Scientist: Small ribosomal subunit protein bS6 from Veillonellaceae presents exposed hydrophobic strands bordered by charged and polar groups. How can an antibody Fv cover the greasy patch while satisfying its rim?

The target: MNKYEVMFIVKVSDEEAIKSAGKLVQDTIVKNGGTVEKVDEWGRRQLAYEVKKQTEGYYFVIDFTMKPENIKELDRVIKIRESIIRHIIVKQDD

The starting Fv: VH: QVQLVQSGAEVKKPGASVKVSCKASGYTSTFPYIHWVRQAPGQGLEWMGYIKVKSGKTKYHQNFKDRVTMTRDTSISTAYMELSRLRSDDTAVYYCARWAIDPRNLEPEIYWGQGTTVTVSS VL: DIVMSQSPSSLSASVGDRVTITCKSSQSIENTQAFNNFLAWYQQKPGKSPKLLIYWASTLYSGVPDRFSGSGSGTDFTLTISSLQPEDFATYYCQQSDDYVTFGQGTKLEIK

Predicted complex (target, then binder):
């Protein structure tokens, strides 16, 4: 079990769509044997440049633990969700 | 604009030590790592290790772990690499590189210093 | 530790040529969108610091011309220059970053 942080940006749309994207990431962590430690919503923010025709995004930061071999599946699920326009997964120090 | 400025060239005798500095200026992104990479004349890039700027935790390549020390001084935004018990095959250009994430678009930001030539000769 | 083997070690080419450089890793590279776990390609000219071209195996770094492209997964990775320009004559390195960082030995691209 390693400590990770995932940061991701969701297209600004209705509140239900934003919540659905956040829930997808959390559910994927749990489904793959992980534990969600903290969910931090940074909210709407201006992007440095246009991404997938968006100038704003809704930011999430989730701290979690998971087995390193399952990170690939989390990355895959996030990549195919169209409403998530950027993400990054970072292993944390112990 | 992030810029990395390294200390000047050094000439050393075998058995001595060298300490190279790497000063960062400009905006600082999240998750900054300072990596040290060297390049001997006519050779490729050789990774020596990194330091995490916030925690001070280090990771060294096995080839250097007995002779290298990486430190930082956050008050002056400067990282250091010290290599001891120098030998002639330590003659190289030593680079620092900053690996960070731009939080605005979650894009990697990677900057390299200009390099520091260290010559070890008797 | 992961060994990165580049091929070829050197080559000569003309302006306008299509060039392909390969990099093979000793074990599978987890090519995720993770800051501390990715495959990159660098360009280096004599007397200069390395310059990032490609990260996450295939993502073009900001400001890099689109004649550069990267591909591959697992153990086999490729850098392609679709139409060589005079400023592309340099040495090219692949680099992986997992727990440790390793570079390929480099590929020197020379003008014919």
């Amino acid at each position: 079990m390693n400590k990770y942080e995932v940061m991701f940006i969701v297209k600004v749309s209705d509140e239900e769509a934003i919540k659905s994207a956040g829930k997808l990431v959390q559910d994927t962590i749990v489904k793959n044997g992980g534990t969600v430690e903290k969910v931090d919503e940074w909210g709407r923010r201006q992007l440095a440049y246009e991404v997938k025709k968006q100038t704003e995004g809704y930011y999430f930061v989730i701290d979690f633990t998971m087995k390193p071999e399952n990170i690939k599946e989390l990355d895959r699920v996030i990549k195919i969700r169209e409403s998530i326009i950027r993400h990054i997964i970072v292993k944390q120090d112990d | 604009q992030v810029q990395l400025v390294q200390s000047g060239a050094e000439v050393k005798k075998p058995g001595a030590s060298v300490k190279v500095s790497c000063k960062a200026s400009g905006y600082t992104s999240t998750f900054p790592y300072i990596h040290w990479v060297r390049q001997a004349p006519g050779q490729g890039l050789e990774w020596m290790g990194y330091i995490k700027v916030k925690s001070g935790k280090t990771k060294y390549h096995q080839n250097f772990k007995d002779r290298v020390t990486m430190t930082r001084d956050t008050s002056i935004s400067t990282a250091y690499m010290e290599l001891s018990r120098l030998r002639s095959d330590d003659t190289a250009v030593y680079y620092c590189a900053r690996w960070a994430i731009d939080p605005r678009n979650l894009e990697p930001e990677i900057y390299w210093g200009q390099g520091t030539t260290v010559t070890v000769s008797s | 530790d992961i060994v990165m083997s580049q091929s070829p070690s050197s080559l000569s080419a003309s302006v306008g040529d299509r060039v392909t450089i390969t990099c093979k890793s000793s074990q599978s590279i987890e090519n995720t969108q993770a800051f501390n776990n990715f495959l990159a390609w660098y360009q280096q000219k004599p007397g200069k610091s390395p310059k990032l071209l490609i990260y996450w195996a295939s993502t073009l770094y900001s400001g890099v011309p689109d004649r550069f492209s990267g591909s591959g997964s697992g153990t086999d990775f490729t850098l392609t220059i679709s139409s060589l320009q005079p400023e592309d004559f340099a040495t090219y390195y692949c680099q992986q970053s997992d727990d440790y960082v390793t570079f390929g030995q480099g590929t020197k691209l020379e003008i014919k």

Colleague: Every structure and binding effect here is a computed estimate, plausible but unmeasured. Numbering is sequential along each chain. Binder residues are marked heavy or light, and the rest are the target's. Each variant is compared with the template, the best design so far, and replaces it only if predicted to be better.

Scientist: What about heavy N105E with heavy E107W? The asparagine hydrogen-bonds to A48's backbone, the glutamate to Y49.

Colleague: The predicted effect is strongly negative. No reliable pose emerges, so the loss of those bonds is only a possible cause.

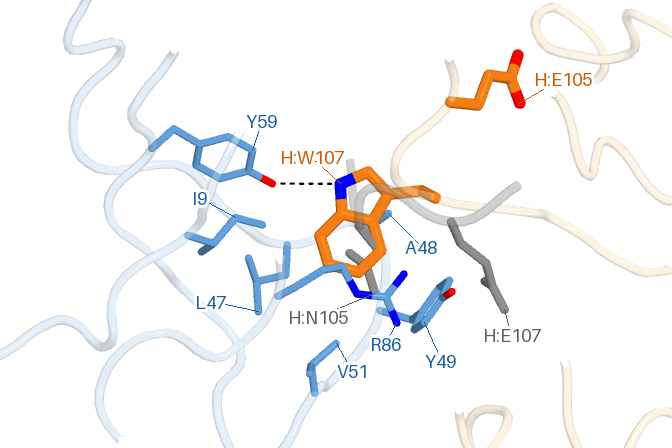
Heavy N105E and E107W near A48, Y49 and R86, with old side chains gray, new ones orange and target residues blue. Throughout, dashed lines are the polar contacts of just the one model drawn; the text counts only contacts that most of the models share.

Scientist: And heavy K57H with light Q33R? The lysine grazes D94, while the glutamine contacts K79 and hydrogen-bonds with D75, H87 and I89.

Colleague: Predicted affinity is essentially unchanged. Histidine brushes D93, and arginine only skims D75, K79 and I89. The contacts don't explain why losing those bonds costs so little.

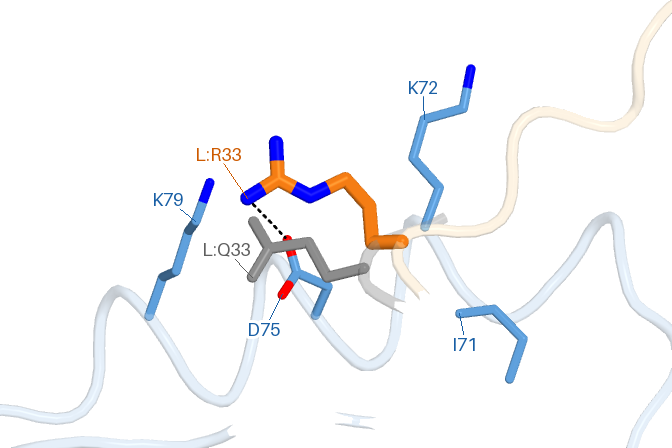
Light Q33R near D75 and K79, with the old binder overlaid on the new pose.

Scientist: Heavy L106 lies against M7, F8, I9, H87 and I88, and light T32 against D75. What do heavy L106V and light T32G do?

Colleague: They are expected to reduce affinity sharply, and the binding geometry becomes uncertain. Valine may be too short for the patch, or glycine may loosen its loop.

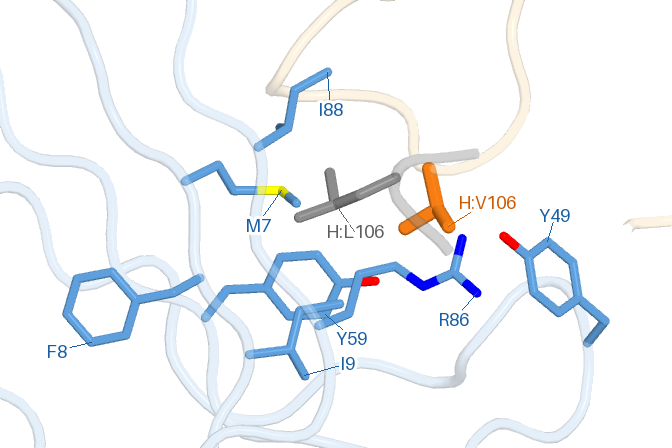
Heavy L106V near M7, F8, I9 and I88.

Scientist: How about heavy N105L and L106I, where the old residues meet A48 and Y49, and that hydrophobic patch, respectively?

Colleague: A large loss of affinity is predicted, with no trustworthy pose. Leucine lacks the hydrogen-bonding amide, and isoleucine branches closer to the backbone; either could matter.

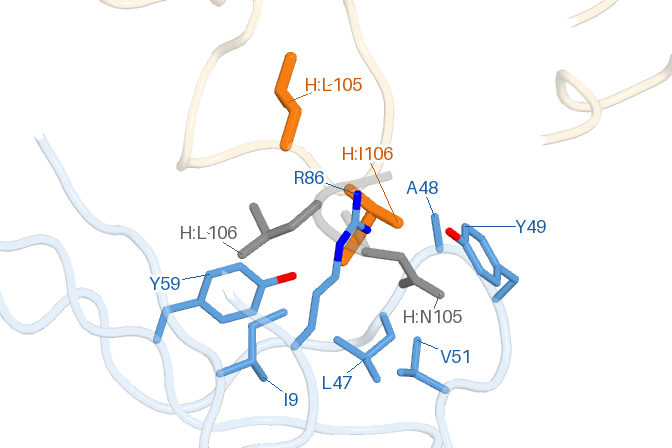
Heavy N105L and L106I near I9, A48 and Y49.

Scientist: Take heavy K52R with light F35I. The lysine forms a salt bridge with D93, and the ring rests on I88.

Colleague: The predicted effect is negative. Arginine keeps the bridge, but isoleucine merely grazes I89, so the lost ring is the likelier cause.

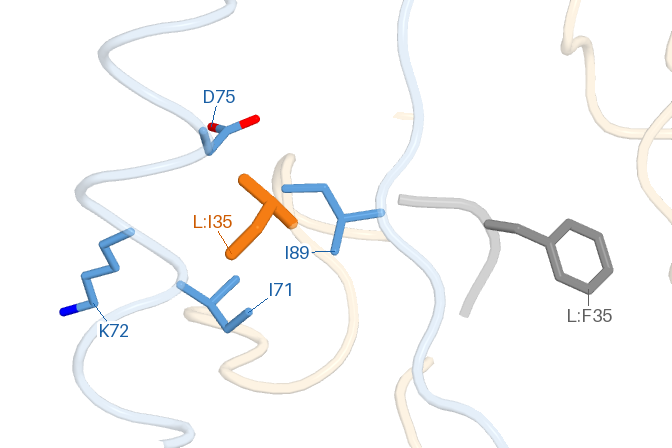
Light F35I near D75 and I89, with the old binder overlaid on the new pose.

Scientist: What of heavy K52I and R104Q? That lysine pairs with D93; the arginine touches A48 and bonds to Y59 through its backbone.

Colleague: This variant is expected to enhance affinity and becomes the template. Isoleucine rests against D93. Glutamine keeps the old contacts, adds L47 and hydrogen-bonds to Q46's backbone. A neutral amide may suit this stretch better, though neither substitution is isolated.

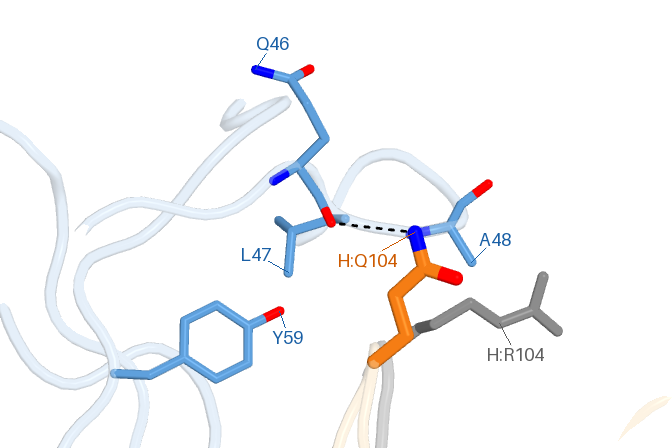
Heavy R104Q near Q46, L47, A48 and Y59.

Scientist: And light E30K with T32H? The glutamate now just brushes K72, and the threonine meets K72 and D75.

Colleague: Predicted affinity falls steeply. Lysine lies against P68, histidine finds no stable partner, and light Q33 loses its D75 and K79 contacts. Repulsion from K72 or histidine's bulk may displace the loop.

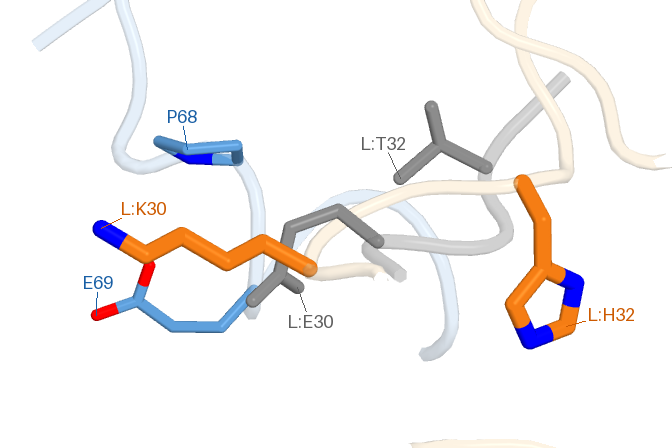
Light E30K and T32H near P68 and E69, with the old binder overlaid on the new pose.

Scientist: What about light N31V and T32I? The asparagine skims D75 and K79, beside the threonine on K72 and D75.

Colleague: The predicted effect is positive, making this the template. Both positions keep their contacts, while light E30 gains a salt bridge to K72 and light D99 one to K91. The branched hydrophobic pair may steady the loop against the helix.

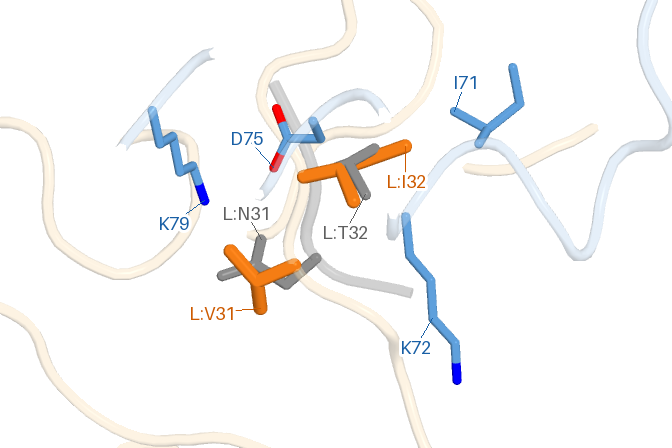
Light N31V and T32I near K72, D75 and K79.

Scientist: Consider heavy I101E and E107Y. The isoleucine covers I88; the glutamate hydrogen-bonds to Y49 and now pairs with R86.

Colleague: They are expected to reduce affinity greatly. Tyrosine still touches Y49 but loses both polar interactions, and the new glutamate sits against V90, probably a poor environment for a charge.

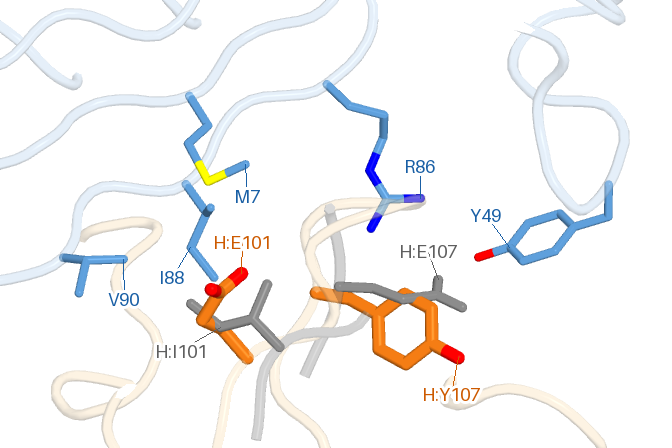
Heavy I101E and E107Y near Y49, R86, I88 and V90.

Scientist: Heavy K57 now bonds to D94's backbone, and light D99 pairs with K91. How do heavy K57H and light D99Q fare?

Colleague: Lower affinity is predicted. Histidine touches D94, but glutamine has no lasting contact. Since heavy K57H also appears in a neutral variant, the lost salt bridge seems more likely responsible.

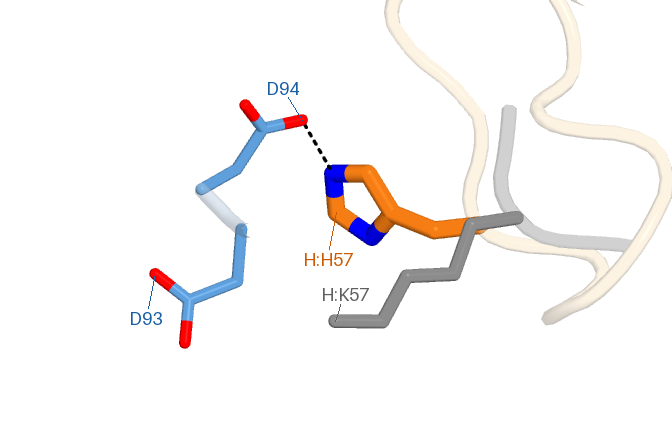
Heavy K57H near D93 and D94.

Scientist: And heavy I52K with Q104E? The isoleucine touches D93, the glutamine Q46, L47, A48 and Y59.

Colleague: Here the predicted effect is negative. The D93 salt bridge returns, but the Q46 bond and L47 contact disappear. Glutamate cannot donate a hydrogen bond to a backbone carbonyl, which may explain it.

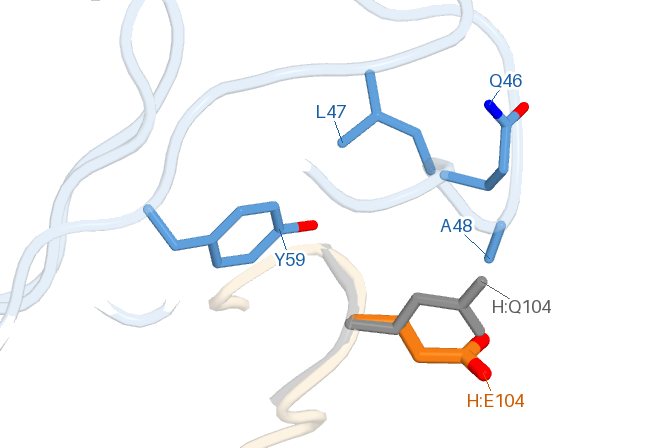
Heavy Q104E near Q46, L47, A48 and Y59.

Scientist: What happens with heavy I101F and light F35Y? Both old residues contact I88, and light F35 also meets V90 and pairs backbones with I89.

Colleague: The pair is expected to reduce affinity. The new phenylalanine adds M7 and V90, and tyrosine retains I88 and V90. However, the I89 backbone bond goes, as does light N36's hold on K91. Extra bulk may pry the light loop off the strand.

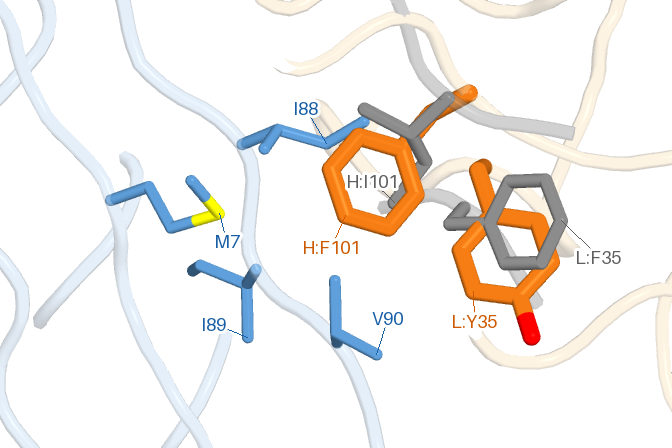
Heavy I101F and light F35Y near M7, I88, I89 and V90.

Scientist: How about heavy N105L with light N36I? These asparagines hydrogen-bond to the backbones of A48 and K91, respectively.

Colleague: A strongly negative effect is predicted. Both replacements still touch the target, but neither side chain can make those bonds, suggesting that packing alone is insufficient.

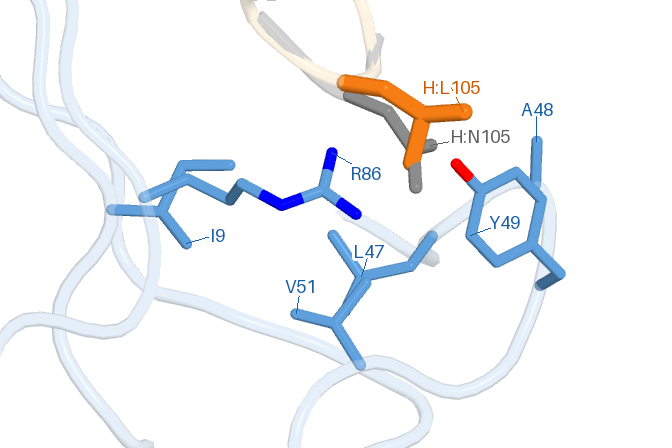
Heavy N105L near A48, Y49 and R86.

Scientist: And heavy I52K with L106Y? The isoleucine meets D93, the leucine M7, F8 and I9.

Colleague: Expected affinity stays about level, so the template stands. Lysine bridges to D93, while tyrosine keeps the patch and adds Y59. There seems to be room for a ring, although the two effects could cancel.

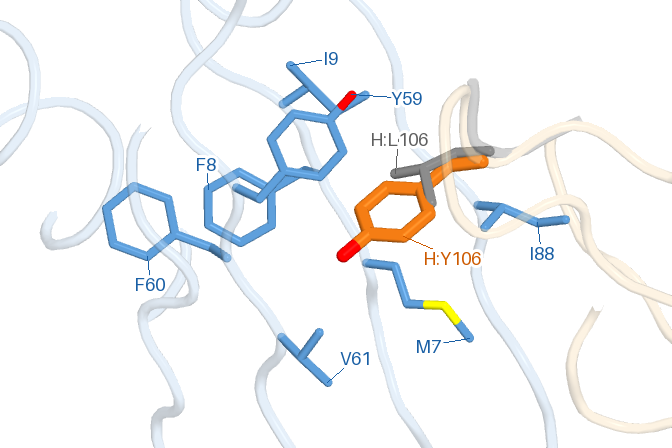
Heavy L106Y near M7, F8, I9 and Y59.

Scientist: What about heavy P108L and light A34S? The proline touches I88, the alanine I89.

Colleague: They are expected to enhance affinity, and both carry forward. Leucine makes no persistent target contact, and serine only brushes I88 and I89, so the contacts leave the gain unexplained.

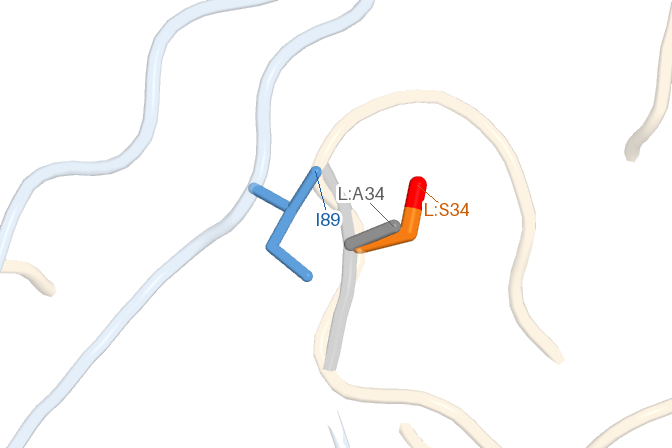
Light A34S beside I89.

Scientist: Which design comes out best overall?

Colleague: The one carrying heavy K52I, R104Q and P108L with light N31V, T32I and A34S, whose predicted affinity is far above the start's.

Its sequence: VH: QVQLVQSGAEVKKPGASVKVSCKASGYTSTFPYIHWVRQAPGQGLEWMGYIIVKSGKTKYHQNFKDRVTMTRDTSISTAYMELSRLRSDDTAVYYCARWAIDPQNLELEIYWGQGTTVTVSS VL: DIVMSQSPSSLSASVGDRVTITCKSSQSIEVIQSFNNFLAWYQQKPGKSPKLLIYWASTLYSGVPDRFSGSGSGTDFTLTISSLQPEDFATYYCQQSDDYVTFGQGTKLEIK

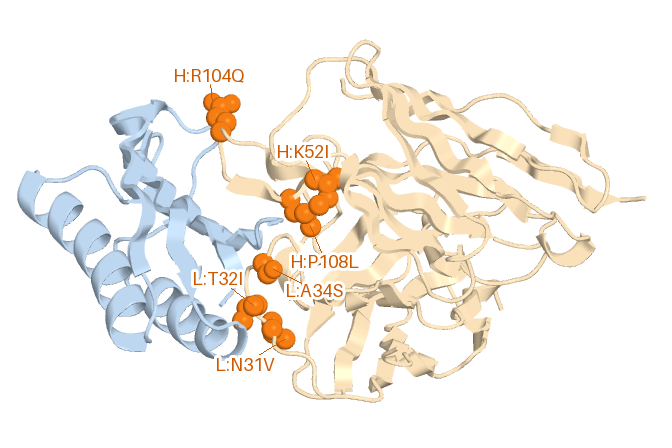
The final complex, with the target pale blue, the binder pale orange and side chains that differ from the start as orange spheres.

Scientist: So what does this target want from a binder?

Colleague: The predictions favor a hydrophobic center with polar anchors around it, though paired substitutions make individual assignments tentative. In the center, heavy L106 covers M7, F8 and I9, where tyrosine also seems tolerated. Heavy I101, light F35 and light W56 cover I88.

At the rim, they favor amides that bond to target backbone, at heavy Q104, heavy N105 and light N36. Acids suit heavy E107, light E30 and light D99, facing R86, K72 and K91, and light V31 and I32 suit the helix.

They disfavor replacing those anchors with greasy side chains, shortening or beta-branching heavy L106, putting charge at heavy I101, placing lysine opposite K72, and adding bulk at the expense of backbone hydrogen bonds.